# Designing a Minibinder Against a GINS Subunit Domain Protein

What are we trying to bind? The target is a GINS subunit domain-containing protein from Heterotrichida, an order of ciliates, and the sequence shown may be only one domain of it. In eukaryotes, the GINS complex is part of the machinery that unwinds DNA for replication. Everything said here about structure and binding is computed; no assay stands behind it.

Target sequence: MQIYAEKSKKLVRELKTSKWLPPYNSGLINEISTEITELHGKVVESLASQNDNLAVLQAGCIERNKRGVLAYLNYRASKLESLRVENGPTIPPHYSHQLSSDEVDYFRKYSALLQEYSSKVCEFVDITADLVPPKDLFIEVRVKEEIGDIVLPVSGQVTFKKNTAQLVRREEVASLVRQGVLKQTK

And where does the binder sit? Mostly on helices of the target. One stretch, V69, L70 and L73, is greasy, with I36 and S33 nearby. Further along come N74, A77 and the acidic E81. Another patch combines D102, E103, Y106 and K109, with L113 beyond it.

The binder is a minibinder of 64 residues. Two of its helices face the target: helix 3, which includes residues 35 to 46, and helix 4, which includes residues 58 to 63. In the starting model, L61, L62 and F63 cover the greasy stretch and its neighbours, while Q38, R41 and Q42 lie along L73 to E81. L44, M45 and F46 meet the patch around Y106.

Starting binder: SRFMLEEVFREQYEKGVITEEQYHRLMASLDDPELMKQIFRQVLMFGKDGDYSEAVQMVVLLFN

This is the structural model for those sequences.
């Protein structure tokens, strides 16, 4: 029996084998893309044979494969974006063999977009909304319980005074919102 | 940006690279900010000197 979606699990697990990024695995991505195409054909065959249960299983494998490849690619893109923001427009030489040529080009294009945005700050173009996550990256929260000073992973030290409202990164405060300590207002 | 992605998708539809159904699904995906960000990353990464056919084919494979 062919076990689908194992290659996508392997791809995502490779991300955990390095402190920054493992070498780009173009071979495995190509194999998974082929598997997605094969599974689409099998779904059509299964539906034509009125084997709906098999078609559902095959569709699930397709979705798992898509999510695995997307997770891999988005994780790598996110690391390149962070590298540019934190280290400037130059890729450290020891990282270059870990990146595909497309990824090197992406870094340069992303760097050029950030440079253009930086040079036009006083003219205010909302390039951040076009390149960086939309309004959902930042949410407005109302502080329901006194927390005081807290250190957030990205934003650093932030002061939360009861009954105040602040603009914060959604990802850094999600647990506090779930606990009801902060209430999302926007 | 959204405008850039809309032009890229329209161009690829006019060239016959993607079907009308694929075009409309991609345009609808741009209404989800998270999907738009992820699509933009792939289009920017795989686009080559204004040739977006490979990038859009990858986007169709992964997001449709």
């Amino acid at each position: 029996m062919q076990i689908y979606a194992e290659k996508s699990k392997k791809l995502v697990r490779e991300l955990k084998t390095s402190k920054w990024l493992p070498p780009y695995n173009s071979g495995l991505i190509n194999e998974i893309s082929t598997e997605i195409t094969e599974l689409h054909g099998k779904v059509v065959e299964s539906l034509a044979s009125q084997n709906d249960n098999l078609a559902v299983l095959q569709a699930g494998c397709i979705e798992r494969n898509k999510r695995g490849v997307l997770a891999y690619l988005n994780y790598r893109a996110s690391k390149l974006e962070s590298l540019r923001v934190e280290n400037g427009p130059t890729i450290p030489p020891h990282y270059s063999h870990q990146l595909s040529s497309d990824e090197v080009d992406y870094f340069r294009k992303y760097s050029a977009l950030l440079q253009e945005y930086s040079s036009k700050v006083c003219e205010f173009v909302d390039i951040t909304a076009d390149l960086v996550p939309p309004k959902d990256l930042f949410i407005e929260v109302r502080v329901k319980e006194e927390i005081g000073d807290i250190v957030l992973p990205v934003s650093g030290q932030v002061t939360f005074k009861k009954n105040t409202a602040q603009l914060v990164r959604r990802e850094e405060v999600a647990s506090l919102v779930r606990q009801g300590v902060l209430k999302q207002t926007k | 940006s959204r405008f850039m992605l809309e032009e890229v998708f329209r161009e690829q539809y006019e060239k016959g690279v993607i079907t009308e159904e694929q075009y409309h699904r991609l345009m609808a995906s741009l209404d989800d900010p998270e999907l738009m960000k992820q699509i933009f990353r792939q289009v920017l990464m795989f686009g080559k000197d204004g040739d977006y056919s490979e990038a859009v084919q990858m986007v169709v494979l992964l997001f449709n």

This is our first reference. Each step changes one residue of the current reference, and a variant replaces it only if it is predicted to bind better.

## 1. R41D

Problem. R41, on the binder's helix 3, hydrogen-bonds to the target's N74, packs against A77 and forms a salt bridge with E81. The change swaps its positive charge for a negative one. Does R41D compromise recognition of the target?

Solution. Yes, predicted recognition is severely compromised, and the reference stays. The model finds no reliable placement for D41, so its contacts cannot be read. A likely reason is charge: an acid facing the acidic E81 should repel it where arginine attracts.

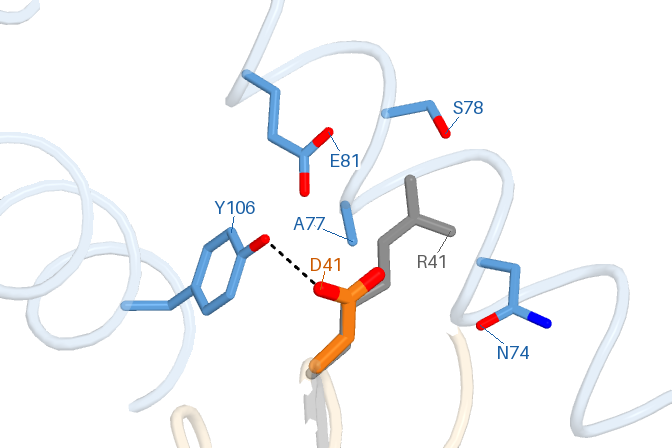
Close-up of R41D, with the old side chain in gray, the new one in orange and target residues N74, A77, S78, E81 and Y106 in blue. These views use one predicted model apiece and draw its polar contacts as dashes; the description keeps to bonds found in a majority of the models.

## 2. Q42E

Problem. One position along helix 3, the binder's Q42 packs on the target's L73. The change keeps nearly the same shape but adds a negative charge. Does Q42E hurt the binder's binding?

Solution. Yes, it is predicted to hurt binding, and the reference is unchanged. E42 has no dependable modelled position. Perhaps the charge is the trouble, since a charged group is less at ease against a leucine than a neutral amide is.

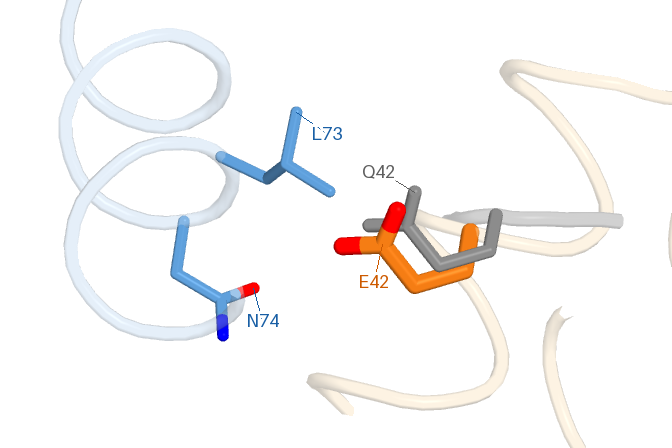
Close-up of Q42E, with target residues L73 and N74.

## 3. Q38M

Problem. Q38, also on helix 3, both hydrogen-bonds to and packs against the target's N74. Methionine is similar in length but cannot offer that hydrogen bond from its side chain. Where does the Q38M variant stand relative to the reference in terms of binding the target?

Solution. Behind the reference, by prediction, so Q38 stays. M38 still packs on N74, but the hydrogen bond is gone. The polar N74 probably misses its polar partner.

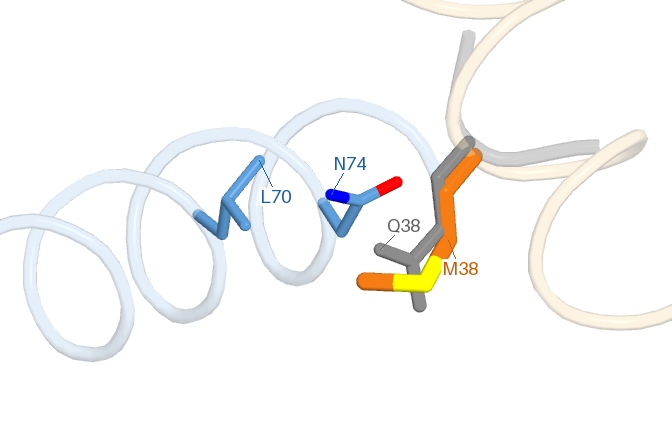
Close-up of Q38M, with target residues L70 and N74.

## 4. Q38V

Problem. The same position, and the same contacts at stake: Q38's hydrogen bond to N74 and its packing there. Now the replacement is valine, shorter and again nonpolar. Any binding penalty from Q38V?

Solution. Yes, a large predicted penalty, and Q38 remains in the reference. V38 cannot be placed with confidence. As with methionine, a plausible cause is that a nonpolar side chain cannot hydrogen-bond to N74.

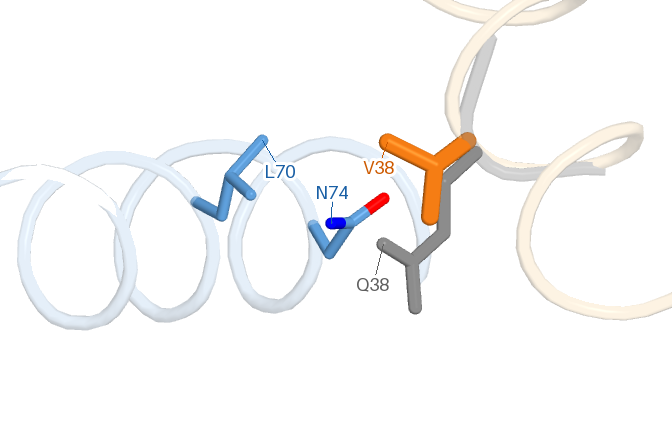
Close-up of Q38V, laid onto the earlier design's pose, with target residues L70 and N74.

## 5. N64L

Problem. N64 is the binder's last residue, in the loop after helix 4, and it makes only slight contact with the target's K66. The change replaces a polar side chain with a greasy one. Would one anticipate the N64L variant to bind the target less well than the reference?

Solution. No; the prediction is for better binding, and L64 joins the reference. In the model, the backbone of L64 hydrogen-bonds to K66. Because that bond comes from the backbone, the contacts do not explain why a leucine side chain should help.

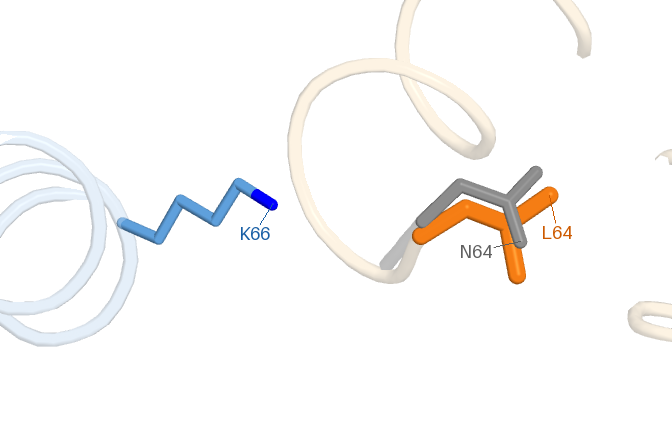
Close-up of N64L, with target residue K66.

## 6. F63M

Problem. F63, near the end of helix 4, packs on the target's L70. Methionine is also nonpolar, but it is flexible and has no aromatic ring. Is the F63M variant expected to keep, gain or lose binding to the target?

Solution. It is likely to lose binding, and by a wide predicted margin, so F63 stays. M63 still packs on L70, yet its neighbours change: L61 no longer packs on S33 and I36, though its backbone gains a hydrogen bond to K66, and Q38 loses its hydrogen bond to N74. It may be that the aromatic ring helps hold this end of the binder in place.

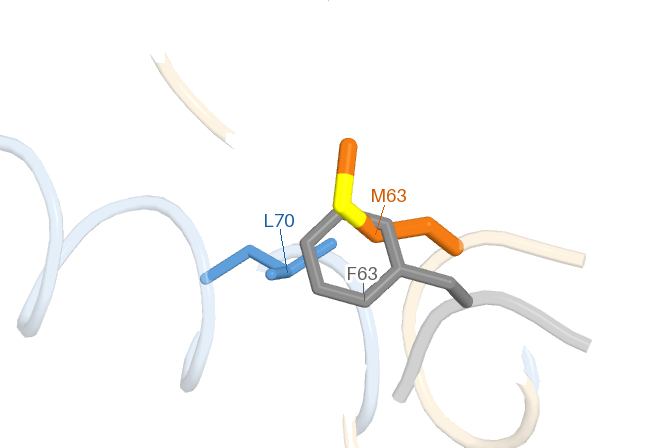
Close-up of F63M, with target residue L70.

## 7. L62Q

Problem. The binder's L62, on helix 4, packs on the target's V69 and L70. The change puts a polar amide in a greasy setting. Does L62Q compromise recognition of the target?

Solution. Yes, the model expects recognition to suffer badly, and L62 is kept. Q62 settles into no trustworthy position. The likely reason is polarity: glutamine gives V69 and L70 a poorer match than leucine does.

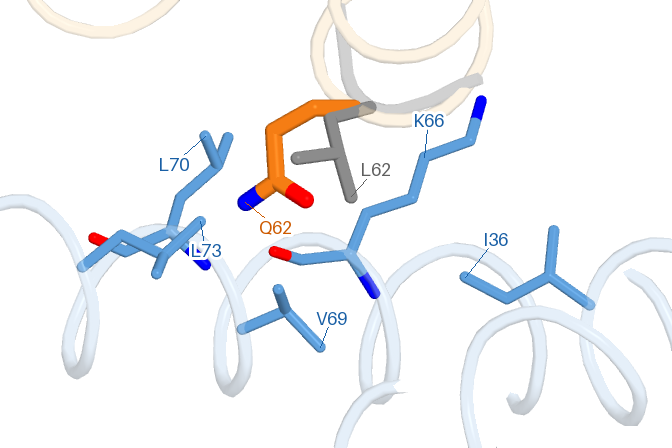
Close-up of L62Q, laid onto the earlier design's pose, with target residues I36, K66, V69, L70 and L73.

## 8. L62F

Problem. If this spot on V69 and L70 is greasy, what about a larger greasy side chain in place of L62? Does L62F hurt the binder's binding?

Solution. Yes, it is predicted to hurt binding greatly, and L62 stays again. F62 actually touches more of the target: I36 and K66 as well as V69 and L70. But L61 loses its packing on S33 and I36, and Q38 loses its hydrogen bond to N74. Phenylalanine is probably too bulky here, gaining its own contacts at its neighbours' expense.

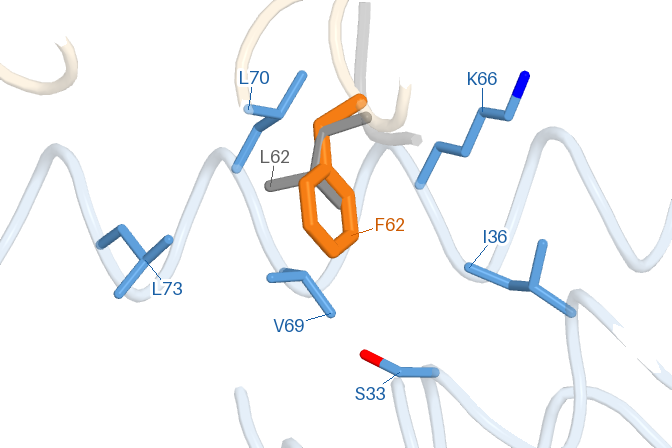
Close-up of L62F, with target residues S33, I36, K66, V69, L70 and L73.

## 9. M45A

Problem. Back on helix 3, the binder's M45 packs against D102, E103 and Y106 of the target. Alanine cuts the side chain down to a single carbon. Where would you place the M45A variant relative to the reference in terms of binding the target?

Solution. Far behind the reference, according to the prediction, and M45 is retained. A45 reaches only Y106; the packing on D102 and E103 is lost. Size is the simplest explanation, as alanine is too short to cover what methionine covers.

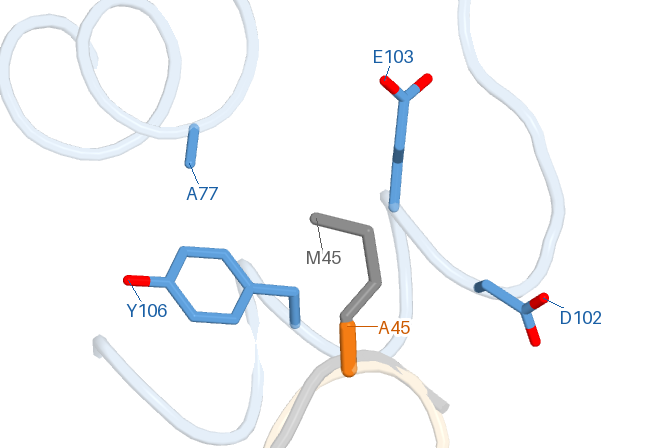
Close-up of M45A, with target residues A77, D102, E103 and Y106.

## 10. Q38S

Problem. We return to Q38, with its hydrogen bond to N74 and its packing there. Serine is much smaller, but it is polar. Any binding penalty from Q38S?

Solution. None; the model predicts a bonus, and S38 enters the reference. S38 keeps the hydrogen bond to N74 while giving up the packing, and the binder's Q42 now hydrogen-bonds to N74 too. Perhaps a small polar residue serves N74 while leaving room for Q42.

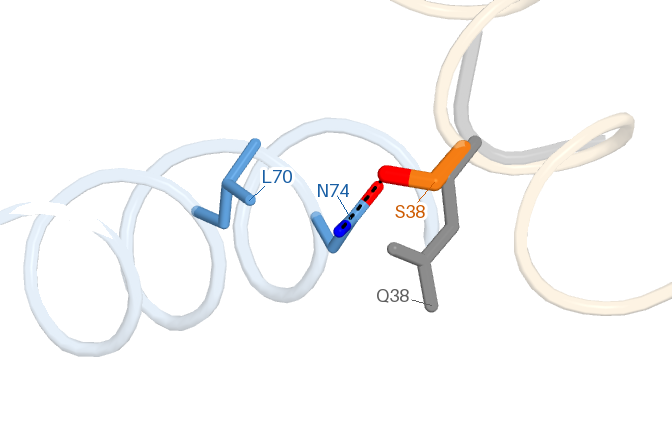
Close-up of Q38S, with target residues L70 and N74.

## 11. M58F

Problem. M58, on helix 4, has no steady contact with the target. The change offers a larger, aromatic side chain. Would one anticipate the M58F variant to bind the target less well than the reference?

Solution. No; it is predicted to bind better, and F58 is carried forward. It packs on the target's L73, a contact M58 does not make. The larger nonpolar surface is a reasonable explanation.

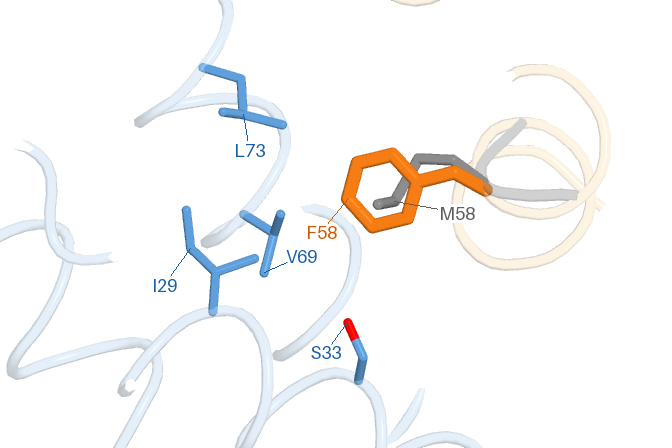
Close-up of M58F, with target residues I29, S33, V69 and L73.

## 12. L35K

Problem. L35, on helix 3, has no steady contact with the target either. Here the change brings in a positive charge. Is the L35K variant expected to keep, gain or lose binding to the target?

Solution. It is likely to keep it, at about the same predicted level, so the reference stands with L35. K35 makes no steady target contact either, which probably explains why so marked a chemical change matters so little.

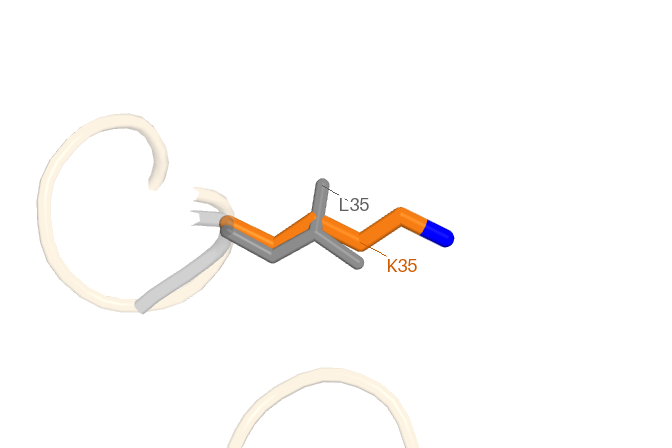
Close-up of L35K, where no target residue is close enough to be drawn.

## 13. S38M

Problem. Position 38 now holds serine, hydrogen-bonded to the target's N74. What if methionine is tried here again, in this newer setting? Does S38M compromise recognition of the target?

Solution. Yes, a severe loss of recognition is predicted, and S38 stays. M38 packs on N74, but its hydrogen bond is missing, and so is the one from Q42. Once more, N74 seems to need a polar partner.

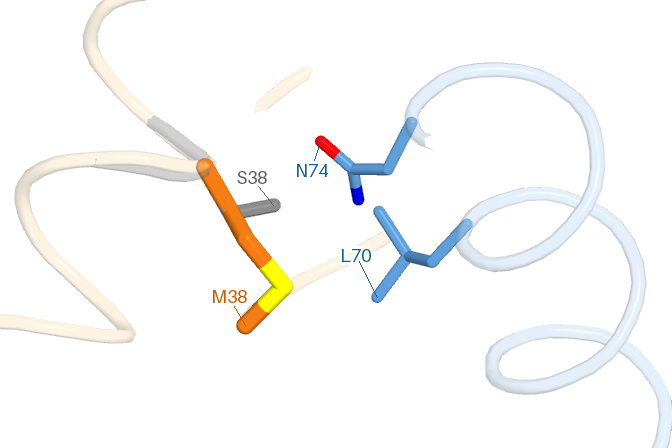
Close-up of S38M, with target residues L70 and N74.

## 14. F46P

Problem. F46, on helix 3, packs on the target's L73 and D102 in the current reference. Proline is smaller and has no aromatic ring. Does F46P hurt the binder's binding?

Solution. Yes, the predicted harm is large, and F46 remains. No firm position emerges for P46. The loss of a broad aromatic surface is one likely cause, though without a modelled contact this stays tentative.

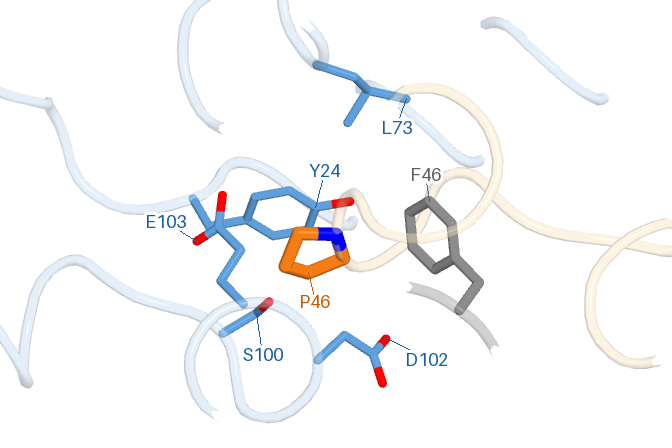
Close-up of F46P, laid onto the earlier design's pose, with target residues Y24, L73, S100, D102 and E103.

## 15. S1E

Problem. The binder's first residue, S1, lies in a loop, and its backbone hydrogen-bonds to the target's D130. Glutamate brings a negative charge. Where does the S1E variant stand relative to the reference in terms of binding the target?

Solution. Well behind the reference, by prediction, so S1 is kept. E1 has no steady contact with the target. Repulsion between its charge and that of D130 is a plausible reason.

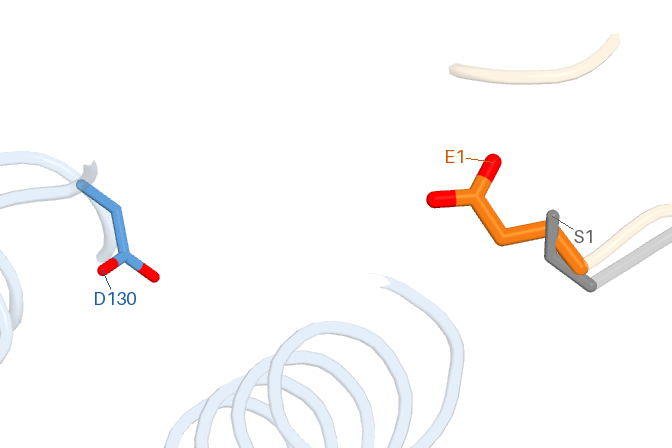
Close-up of S1E, with target residue D130.

## Where the design ends up

Which design is the overall best? It is the starting binder with N64L, Q38S and M58F, and it is predicted to bind far better than the start.

Final binder: SRFMLEEVFREQYEKGVITEEQYHRLMASLDDPELMKSIFRQVLMFGKDGDYSEAVQFVVLLFL

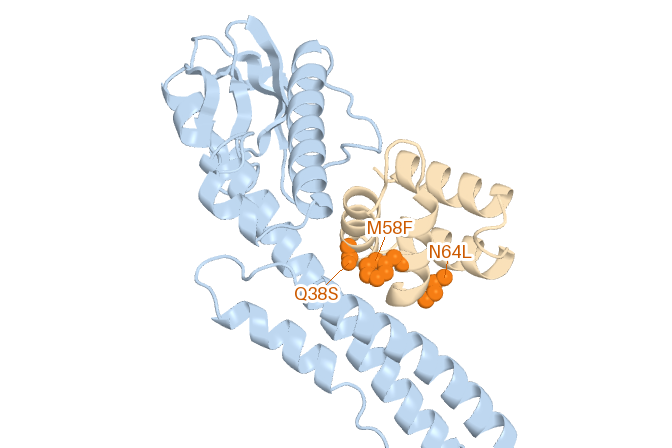
The whole final complex, target pale blue and binder pale orange, with the side chains that differ from the start as orange spheres.

## What does this target want from a binder?

Against V69 and L70, the predictions favor leucine at 62: glutamine is too polar and phenylalanine apparently too large. Phenylalanine is favored at 63, where methionine keeps the contact with L70 but still loses out. At 58, phenylalanine gains a contact with L73.

N74 wants a polar partner. At 38, serine does better than glutamine, and nonpolar methionine and valine both do worse. Q42 is best left neutral, and R41 should keep its positive charge facing E81.

Around D102, E103 and Y106, the predictions favor the length of methionine at 45 and the aromatic ring at 46, though only one replacement is tried at each. At the binder's first residue, avoid a negative charge near D130. Leucine at the last residue is favored for reasons the contacts leave open; its bond to K66 is not among the final model's steady contacts. Position 35, away from the target, tolerates lysine and may be free for other purposes.